# Notebook: a nanobody against an efflux transporter subunit

Target, the efflux RND transporter permease subunit from Klebsiella: PNIAQTQVKLIPKAPGMTPEEVESRVITPIEQEMLGIPNQAILRSAAKYAIADITIDFTDGTDIYWARQQVAERLSGVMGDLP

Starting nanobody, numbered sequentially from its first residue: EVQLVESGGGLVQAGDSLRLSCTASGRTGFIPSIAWFRQAPGKEREFVSVILLSDGKTDYADSVRGRFSISADSAKNTVYLQMNSLKPEDTAVYYCAVDLFDDKEHIRPLGFYQHWGQGTQVTVSS

Computed backbone of the complex, before any changes:
Amino acid sequence: PNIAQTQVKLIPKAPGMTPEEVESRVITPIEQEMLGIPNQAILRSAAKYAIADITIDFTDGTDIYWARQQVAERLSGVMGDLP
Amino acid sequence: EVQLVESGGGLVQAGDSLRLSCTASGRTGFIPSIAWFRQAPGKEREFVSVILLSDGKTDYADSVRGRFSISADSAKNTVYLQMNSLKPEDTAVYYCAVDLFDDKEHIRPLGFYQHWGQGTQVTVSS
């Protein structure tokens, strides 16, 4: 319906990694970097073989361009630490 | 960082075909989709086509639907734009672009793309 939540989603690939490795080496560092972003409502993730699915839901009314910029800035800060 | 390099542009005649390539390098594991945009002289950059790398779904601007075909070679981190039945109005600089975020509903606005190539010129003469 028309009541869409402002949402930013990442799908990092991690070739050859088990879900346990994806969780500890990809998801956890990214989630820790995202914790300080204002207006986030829910931070959700799933570790799968060789891939992560990370979703950040923002409070209603949050500007999607602003939200994407916030996540991109924080992601830039953690990319060097990822496998 | 993600870096994008376009190639394959050139001067062709109306009715000809041309295939553009976009090769991604750097931290490519965060790329859910790659899109093509184009910019004709004096006009704003406009959406051409996109491919979602996870499932291969594609979308096209109405002006190119049926004539252009987008495809990907994941082993080479390369996306191709096959342009058939070219018209003079297809003349533009063609850019490939990456949105780092998986957003199946916001694939056409150029403001959603964070990384861009330097562009390749396509000129179609009559």

The structures and binding outcomes described here are all computed; none has been measured.

## D99L + F101Q

With D99L + F101Q in place, binding to the target is predicted to be weaker than for the starting design, which stays the baseline. Both residues sit in CDR3, the nanobody's long third binding loop. In the baseline, D99 forms a salt bridge with the target's R68, and F101 packs against V8, L10, R68, V71 and A72. Leucine carries no charge to pair with R68, and glutamine is a polar replacement in a largely greasy pocket, which probably hurts. The candidate's own pose is too uncertain to read new contacts from it.

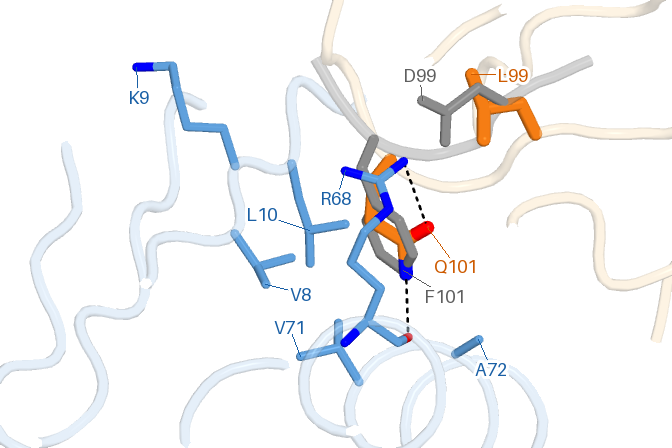
Close-up of D99L and F101Q near target residues V8, L10, R68, V71 and A72, with the old side chains in gray, the new ones in orange and the target in blue. Throughout, dashed lines are the polar contacts of just the one model drawn; the description keeps to bonds found in a majority of the models.

## D102N + G111V

With D102N + G111V, binding is predicted to weaken, and the baseline is unchanged. D102, in CDR3, lies against K9 and I11 of the target and shares a backbone-to-backbone hydrogen bond with K9. G111, further along the loop, just grazes Y65. Asparagine is close to aspartate in size but lacks its charge; valine adds bulk where glycine had almost none. That extra bulk near Y65 may be the problem, though the pair was tried together and the model gives no dependable pose.

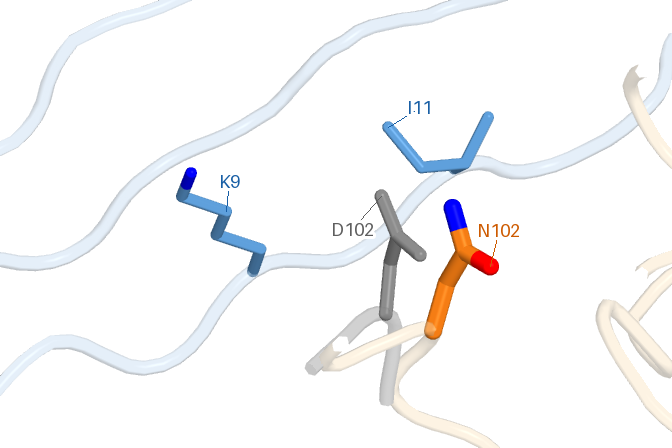
Close-up of D102N beside target residues K9 and I11.

## D99G + F101D

If the binder undergoes D99G + F101D, its complex with the target is predicted to form far less readily. The baseline stays. This pair returns to the salt bridge with R68 and the aromatic contact with V8, L10, R68, V71 and A72. Glycine has no side chain to reach R68, while aspartate puts a charge among mostly hydrophobic target residues. Burying that charge is a likely cost. It does sit near R68, but any new pairing there would be a guess, since the predicted placement is unreliable.

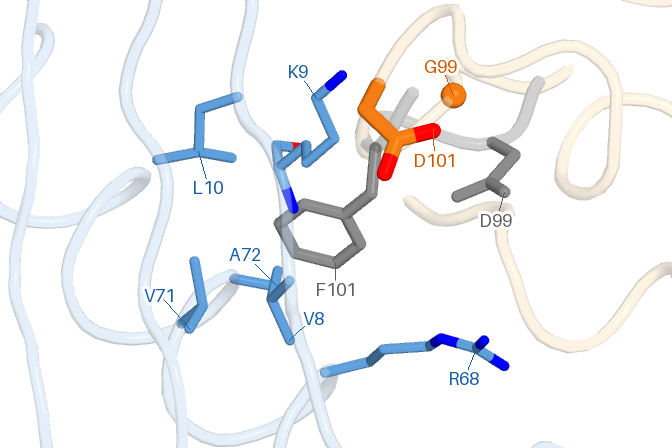
Close-up of D99G and F101D near target residues V8, L10, R68, V71 and A72.

## F101L + F112V

If the binder takes on F101L + F112V, its engagement with the target will likely be impaired, so the baseline holds. Two CDR3 aromatics shrink here. F101 fills the patch formed by V8, L10, R68, V71 and A72; F112 packs on I64, Y65 and R68, and its backbone also hydrogen-bonds to R68. Leucine and valine remain hydrophobic but are smaller and not aromatic, so they probably cover less of the target. The model cannot place this candidate firmly, and the pair does not show how the loss divides.

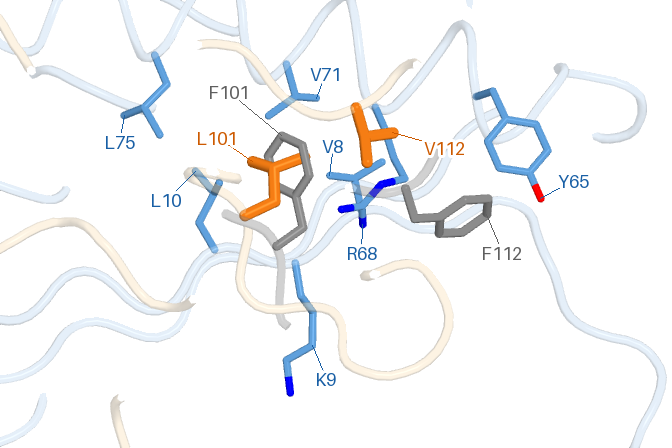
Close-up of F101L and F112V near target residues V8, L10, Y65, R68 and V71.

## D99Y + F101L + D102R

With D99Y + F101L + D102R in place, binding to the target is predicted to be much weaker than for the baseline, which is kept. Three neighbors in CDR3 change together. D99 gives up the charge that pairs with R68, F101 gives up its aromatic ring, and D102, which rests on K9 and I11, becomes a positively charged arginine. Swapping two negative charges for one positive charge beside a target surface containing K9 and R68 plausibly invites repulsion. No trustworthy pose emerges, and the three effects cannot be separated.

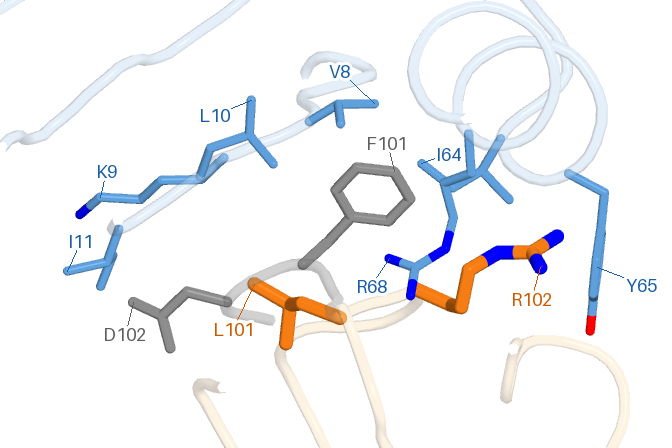
Close-up of F101L and D102R, with the variant laid onto the earlier design's pose, near target residues K9, I11 and R68.

## F112V

With F112V, binding is predicted to weaken, and the baseline stands. This edit is alone, so the loss belongs to it. In the baseline, F112 in CDR3 lays its ring against I64, Y65 and R68 on the target's helix, while its backbone hydrogen-bonds to R68. Valine is still hydrophobic, but it is smaller and has no ring, so it probably leaves part of that surface uncovered. Whether the backbone bond survives is unclear, because the predicted position of the variant is not dependable.

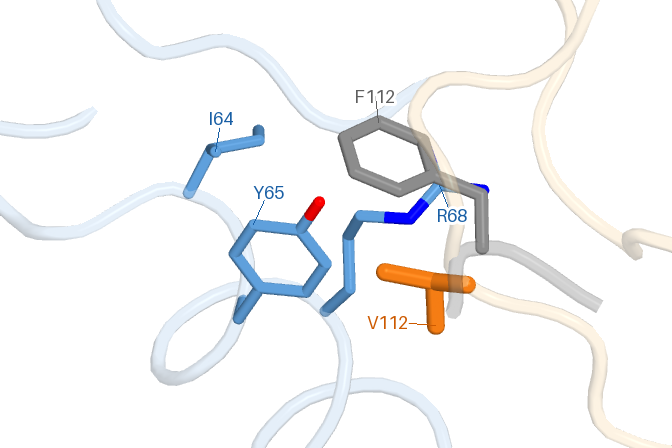
Close-up of F112V, with the variant laid onto the earlier design's pose, near target residues I64, Y65 and R68.

## F30G

If the binder undergoes F30G, its complex with the target is predicted to form far less readily. The baseline remains. F30 sits in CDR1, the first binding loop, and touches P12, I30, L75, M79 and L82 of the target, a cluster that is hydrophobic throughout. Glycine removes the whole side chain and, with it, the means of filling that cluster. This is again a single edit, so the large predicted loss can be assigned to it, even though the model is unsure where the altered binder sits.

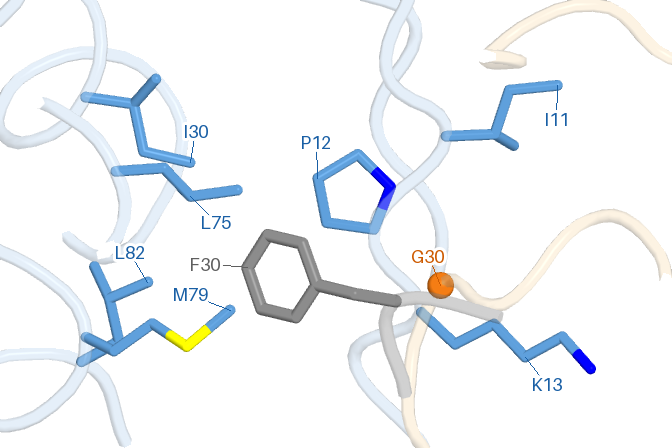
Close-up of F30G, with the variant laid onto the earlier design's pose, near target residues P12, I30, L75, M79 and L82.

## F101W + D102H

If the binder takes on F101W + D102H, its engagement with the target will likely be badly impaired, and the baseline is retained. Tryptophan keeps position 101 aromatic and hydrophobic but is larger than the phenylalanine that packs among V8, L10, R68, V71 and A72. Histidine replaces the aspartate resting on K9 and I11. One reading is that the space around F101 does not easily admit a bigger ring. With two edits and no settled pose, that remains tentative.

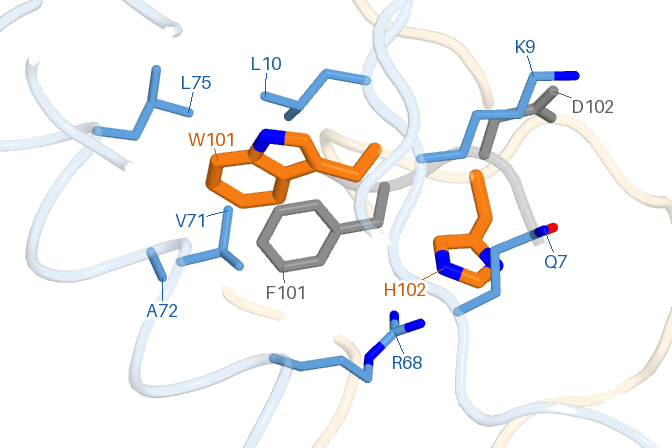
Close-up of F101W and D102H, with the variant laid onto the earlier design's pose, near target residues K9, L10, R68, V71 and A72.

## G111M + F112W + Q114W

With G111M + F112W + Q114W in place, binding to the target is predicted to be much weaker than for the baseline, which does not change. All three edits enlarge side chains toward the end of CDR3. Beforehand, G111 has only a light touch on Y65, Q114 a light touch on R68, and F112 packs on I64, Y65 and R68. So much added bulk is probably hard to fit against the helix. The model finds no convincing arrangement, and the share of each edit is unknown.

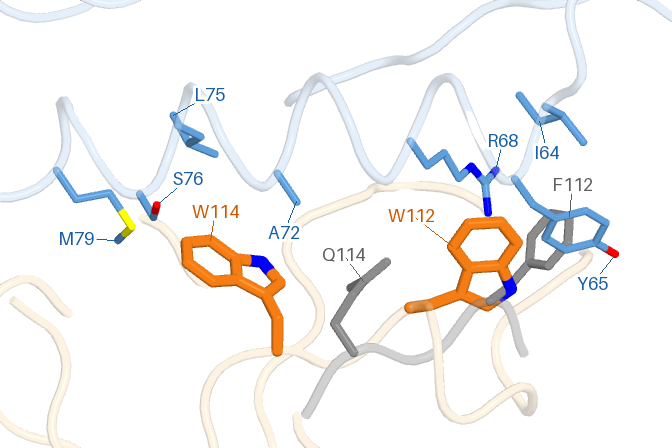
Close-up of F112W and Q114W near target residues I64, Y65, R68 and A72.

## H106R

With H106R, binding is predicted to improve greatly, and this candidate becomes the baseline. Position 106 is in CDR3, but neither the old histidine nor the new arginine holds a steady contact with the target. Elsewhere, the binder's E1 gains a hydrogen bond to S76, while its R108 now lies near R68, two positive charges that should not favor each other. The edit is alone, so the gain is its own, but these contacts do not account for its size.

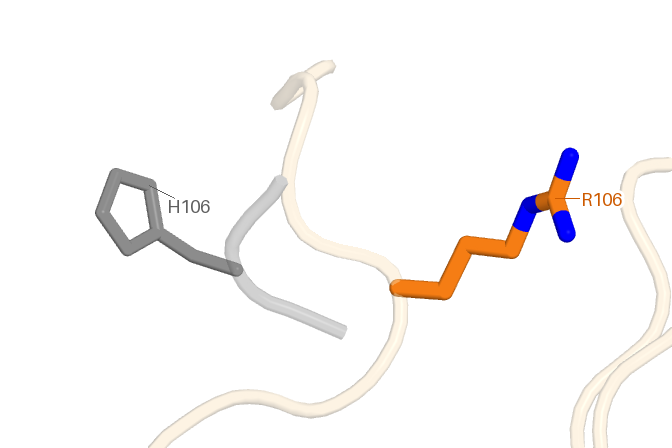
Close-up of H106R, with the old binder laid onto the new pose and no target residue close enough to be drawn.

## L53I + L100M + Q114Y

If the binder undergoes L53I + L100M + Q114Y, its complex with the target is predicted to form far less readily. The baseline keeps its place. L53, in the second binding loop, CDR2, lightly meets K13. In CDR3, L100 skims K9, L10, L75 and M79, and Q114 brushes R68 and A72. The first two edits are conservative; tyrosine is a larger, aromatic change. Such slight original contacts do not explain so large a predicted loss, and the pose is too doubtful to show what replaces them.

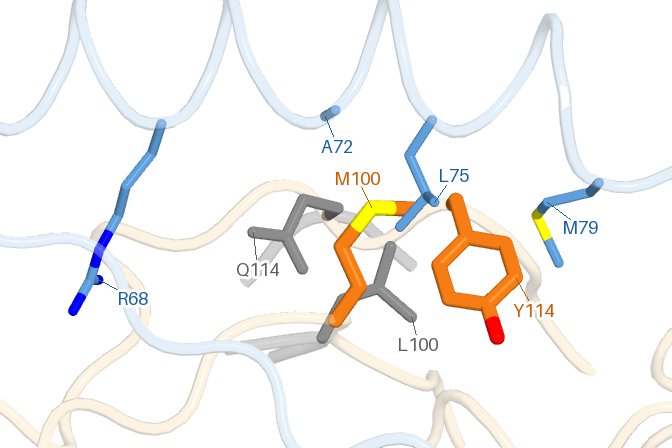
Close-up of L100M and Q114Y near target residues R68, A72, L75 and M79.

## P32A + D102Y + P109I

If the binder takes on P32A + D102Y + P109I, its engagement with the target will likely be enhanced, and this candidate becomes the baseline. In CDR1, P32 packs on I11, a contact alanine does not keep. Y102 retains the backbone bond to K9 and the packing on K9 and I11. I109, like the proline before it, only grazes Y65. The salt bridge from D103 to R68 and the E1 bond to S76 disappear, as does the R108 crowding of R68. Tyrosine's broad ring may suit K9 and I11, but no edit can be credited separately.

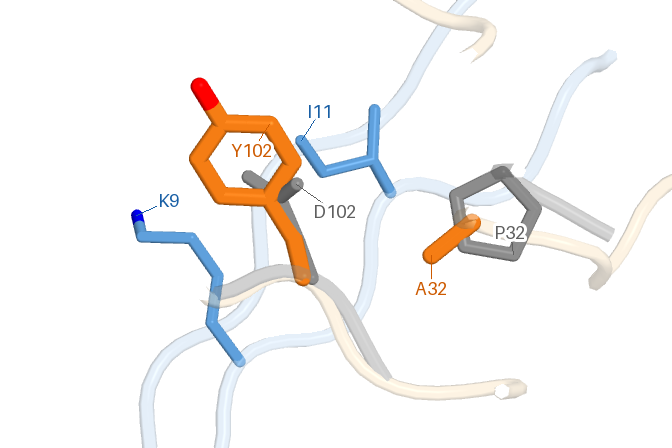
Close-up of P32A and D102Y near target residues K9 and I11.

## K57R + I107P

With K57R + I107P in place, binding to the target is predicted to be stronger than for the running best, so this candidate becomes the baseline. K57 is in CDR2 and I107 in CDR3. Neither position has a steady contact with the target before or after. Arginine preserves lysine's positive charge; proline is more rigid than isoleucine and could steady the loop. That is only a possibility, since the interface contacts offer no explanation and the two edits arrive together.

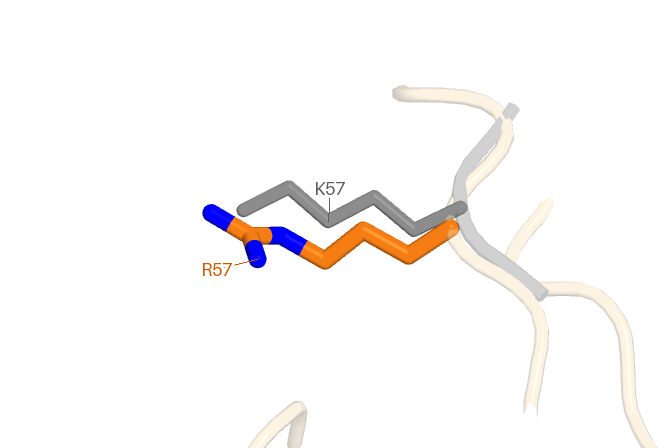
Close-up of K57R, with no target residue close enough to be drawn.

## I109V

With I109V, binding is predicted to hold steady, and the baseline stays as it is. Position 109 in CDR3 lies at the edge of the interface, where isoleucine makes slight contact with the target's Y65. Valine makes the same slight contact. The two side chains are both hydrophobic and differ little in size, which probably explains why the exchange matters so little.

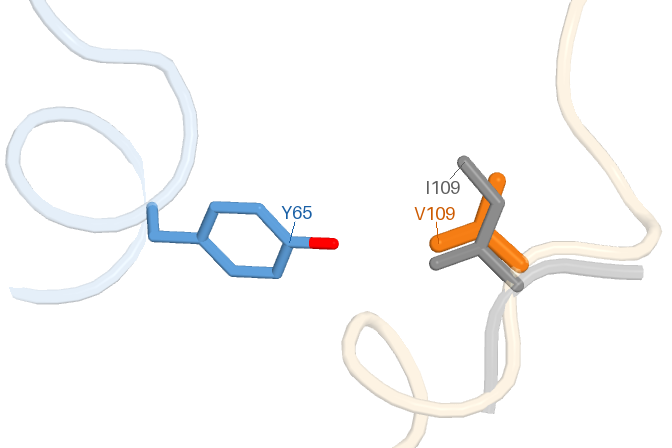
Close-up of I109V near target residue Y65.

## R27I + Y102Q + G111P

If the binder undergoes R27I + Y102Q + G111P, its complex with the target is predicted to form far less readily. The baseline is kept. R27, in CDR1, uses its side chain to hydrogen-bond to the backbone of M79 and also packs there; isoleucine keeps only the packing. Q102 retains the contacts with K9 and I11, and P111 packs more fully on Y65. S54, in CDR2, loses its packing on I11. The missing polar bond at M79 may contribute, but the edits were not tested apart.

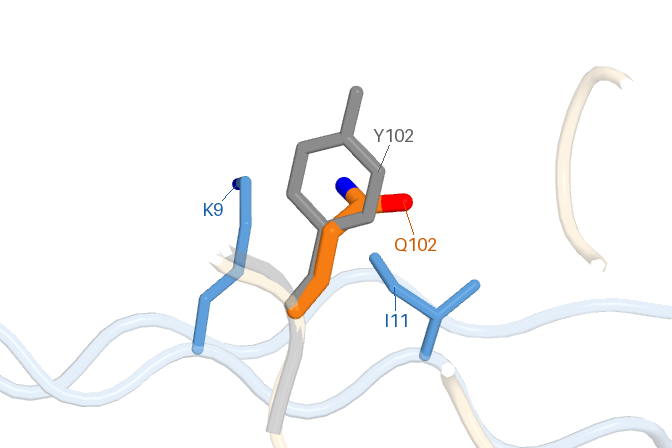
Close-up of Y102Q near target residues K9 and I11.

## L100G + F101W + F112H

If the binder takes on L100G + F101W + F112H, its engagement with the target will likely be severely impaired, and the baseline holds. L100 is a minor contact with K9, whereas F101 packs on V8, L10, R68, V71 and A72, and F112 on I64, Y65 and R68. The edits remove one side chain, enlarge another and make the third more polar. Disturbing both phenylalanines at once is a likely cause, but the model yields no reliable pose to confirm it.

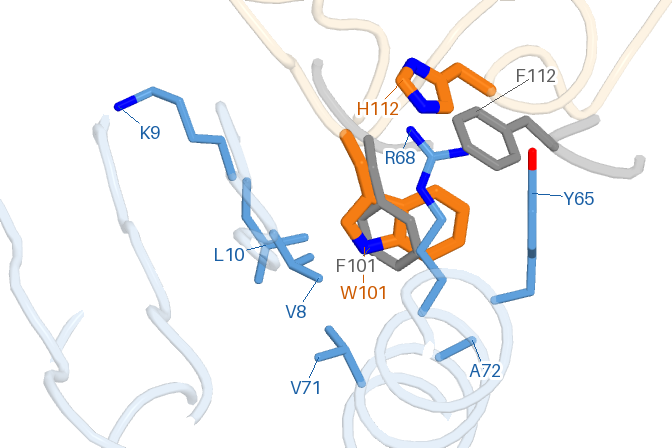
Close-up of F101W and F112H near target residues V8, L10, Y65, R68 and V71.

## S54G + D99T

With S54G + D99T in place, binding to the target is predicted to be much weaker than for the baseline, which is retained. Glycine at 54 in CDR2 drops the packing on I11. At 99 in CDR3, threonine still hydrogen-bonds to R68 but cannot form the salt bridge that aspartate makes. Losing the paired charge probably matters, though the lost contact at I11 may share the blame.

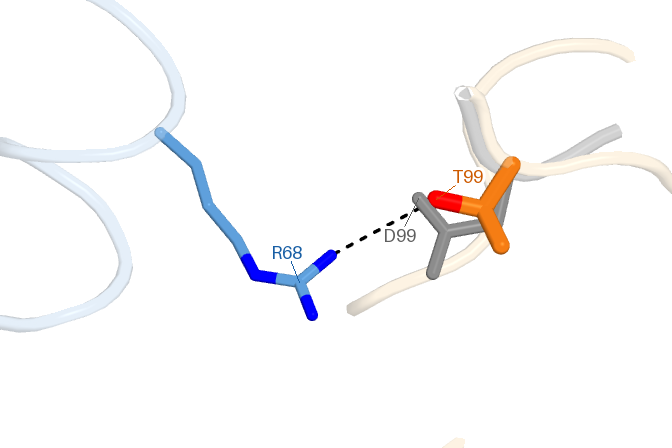
Close-up of D99T near target residue R68.

## F101Y + G111L

With F101Y + G111L, binding is predicted to weaken, and the baseline stands. Y101 keeps the packing on V8, L10, R68, V71 and A72, and its side chain adds hydrogen bonds to the backbone of R68 and A72. L111 packs on Y65, where glycine made only slight contact. On paper the candidate has more contacts than the baseline, so they do not explain the loss.

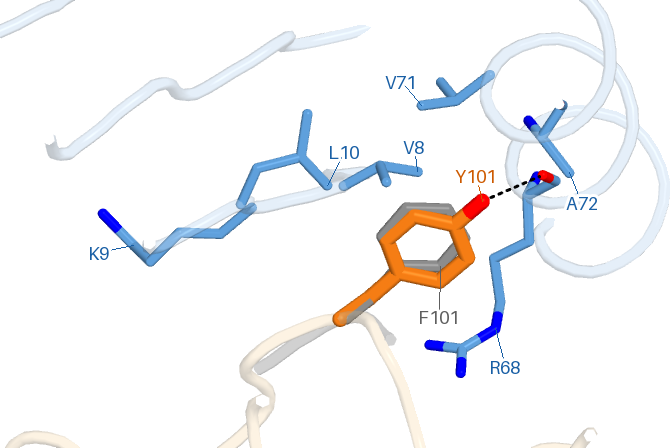
Close-up of F101Y near target residues V8, L10, R68, V71 and A72.

## The final design

The overall best is the candidate that added K57R + I107P to H106R and P32A + D102Y + P109I. It is predicted to bind far more strongly than the starting design: EVQLVESGGGLVQAGDSLRLSCTASGRTGFIASIAWFRQAPGKEREFVSVILLSDGRTDYADSVRGRFSISADSAKNTVYLQMNSLKPEDTAVYYCAVDLFYDKERPRILGFYQHWGQGTQVTVSS

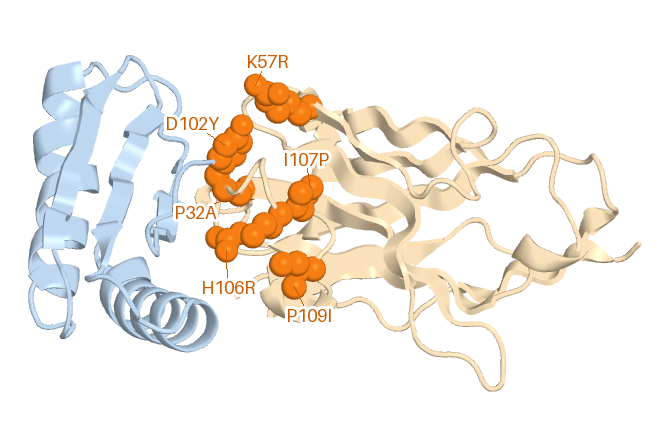
The whole final complex, with the target in pale blue, the binder in pale orange and the side chains that differ from the start as orange spheres.

## What this target wants from a binder

The predictions favor a hydrophobic, aromatic core. F30 belongs against P12, I30, L75, M79 and L82, and removing its side chain alone is predicted to be very costly. F112 suits I64, Y65 and R68; valine alone is a poorer choice, and the candidates with tryptophan or histidine there also fall behind. F101 fits V8, L10, R68, V71 and A72. Every candidate that replaces it loses, whether the newcomer is smaller, larger, polar or charged, but always alongside other edits.

Next to that core, R68 calls for a negative charge. D99 supplies it, and all candidates without it do worse, again in company. R27 is worth keeping for its bond to the M79 backbone, though its one replacement was never tested alone.

Position 102 is more open. Tyrosine appears in a winning set and rests well on K9 and I11, while asparagine, arginine, histidine and glutamine appear only in losing ones. Glycine is the cautious choice at 111, since valine, methionine, proline and leucine all come with predicted losses. At 109, isoleucine and valine look interchangeable.

Finally, contacts are not the whole story. H106R brings a large predicted gain without touching the target steadily, and F101Y + G111L adds contacts yet loses. The predictions favor protecting the aromatic core and the charge facing R68, avoiding extra bulk near Y65, and exploring loop positions beyond the direct interface.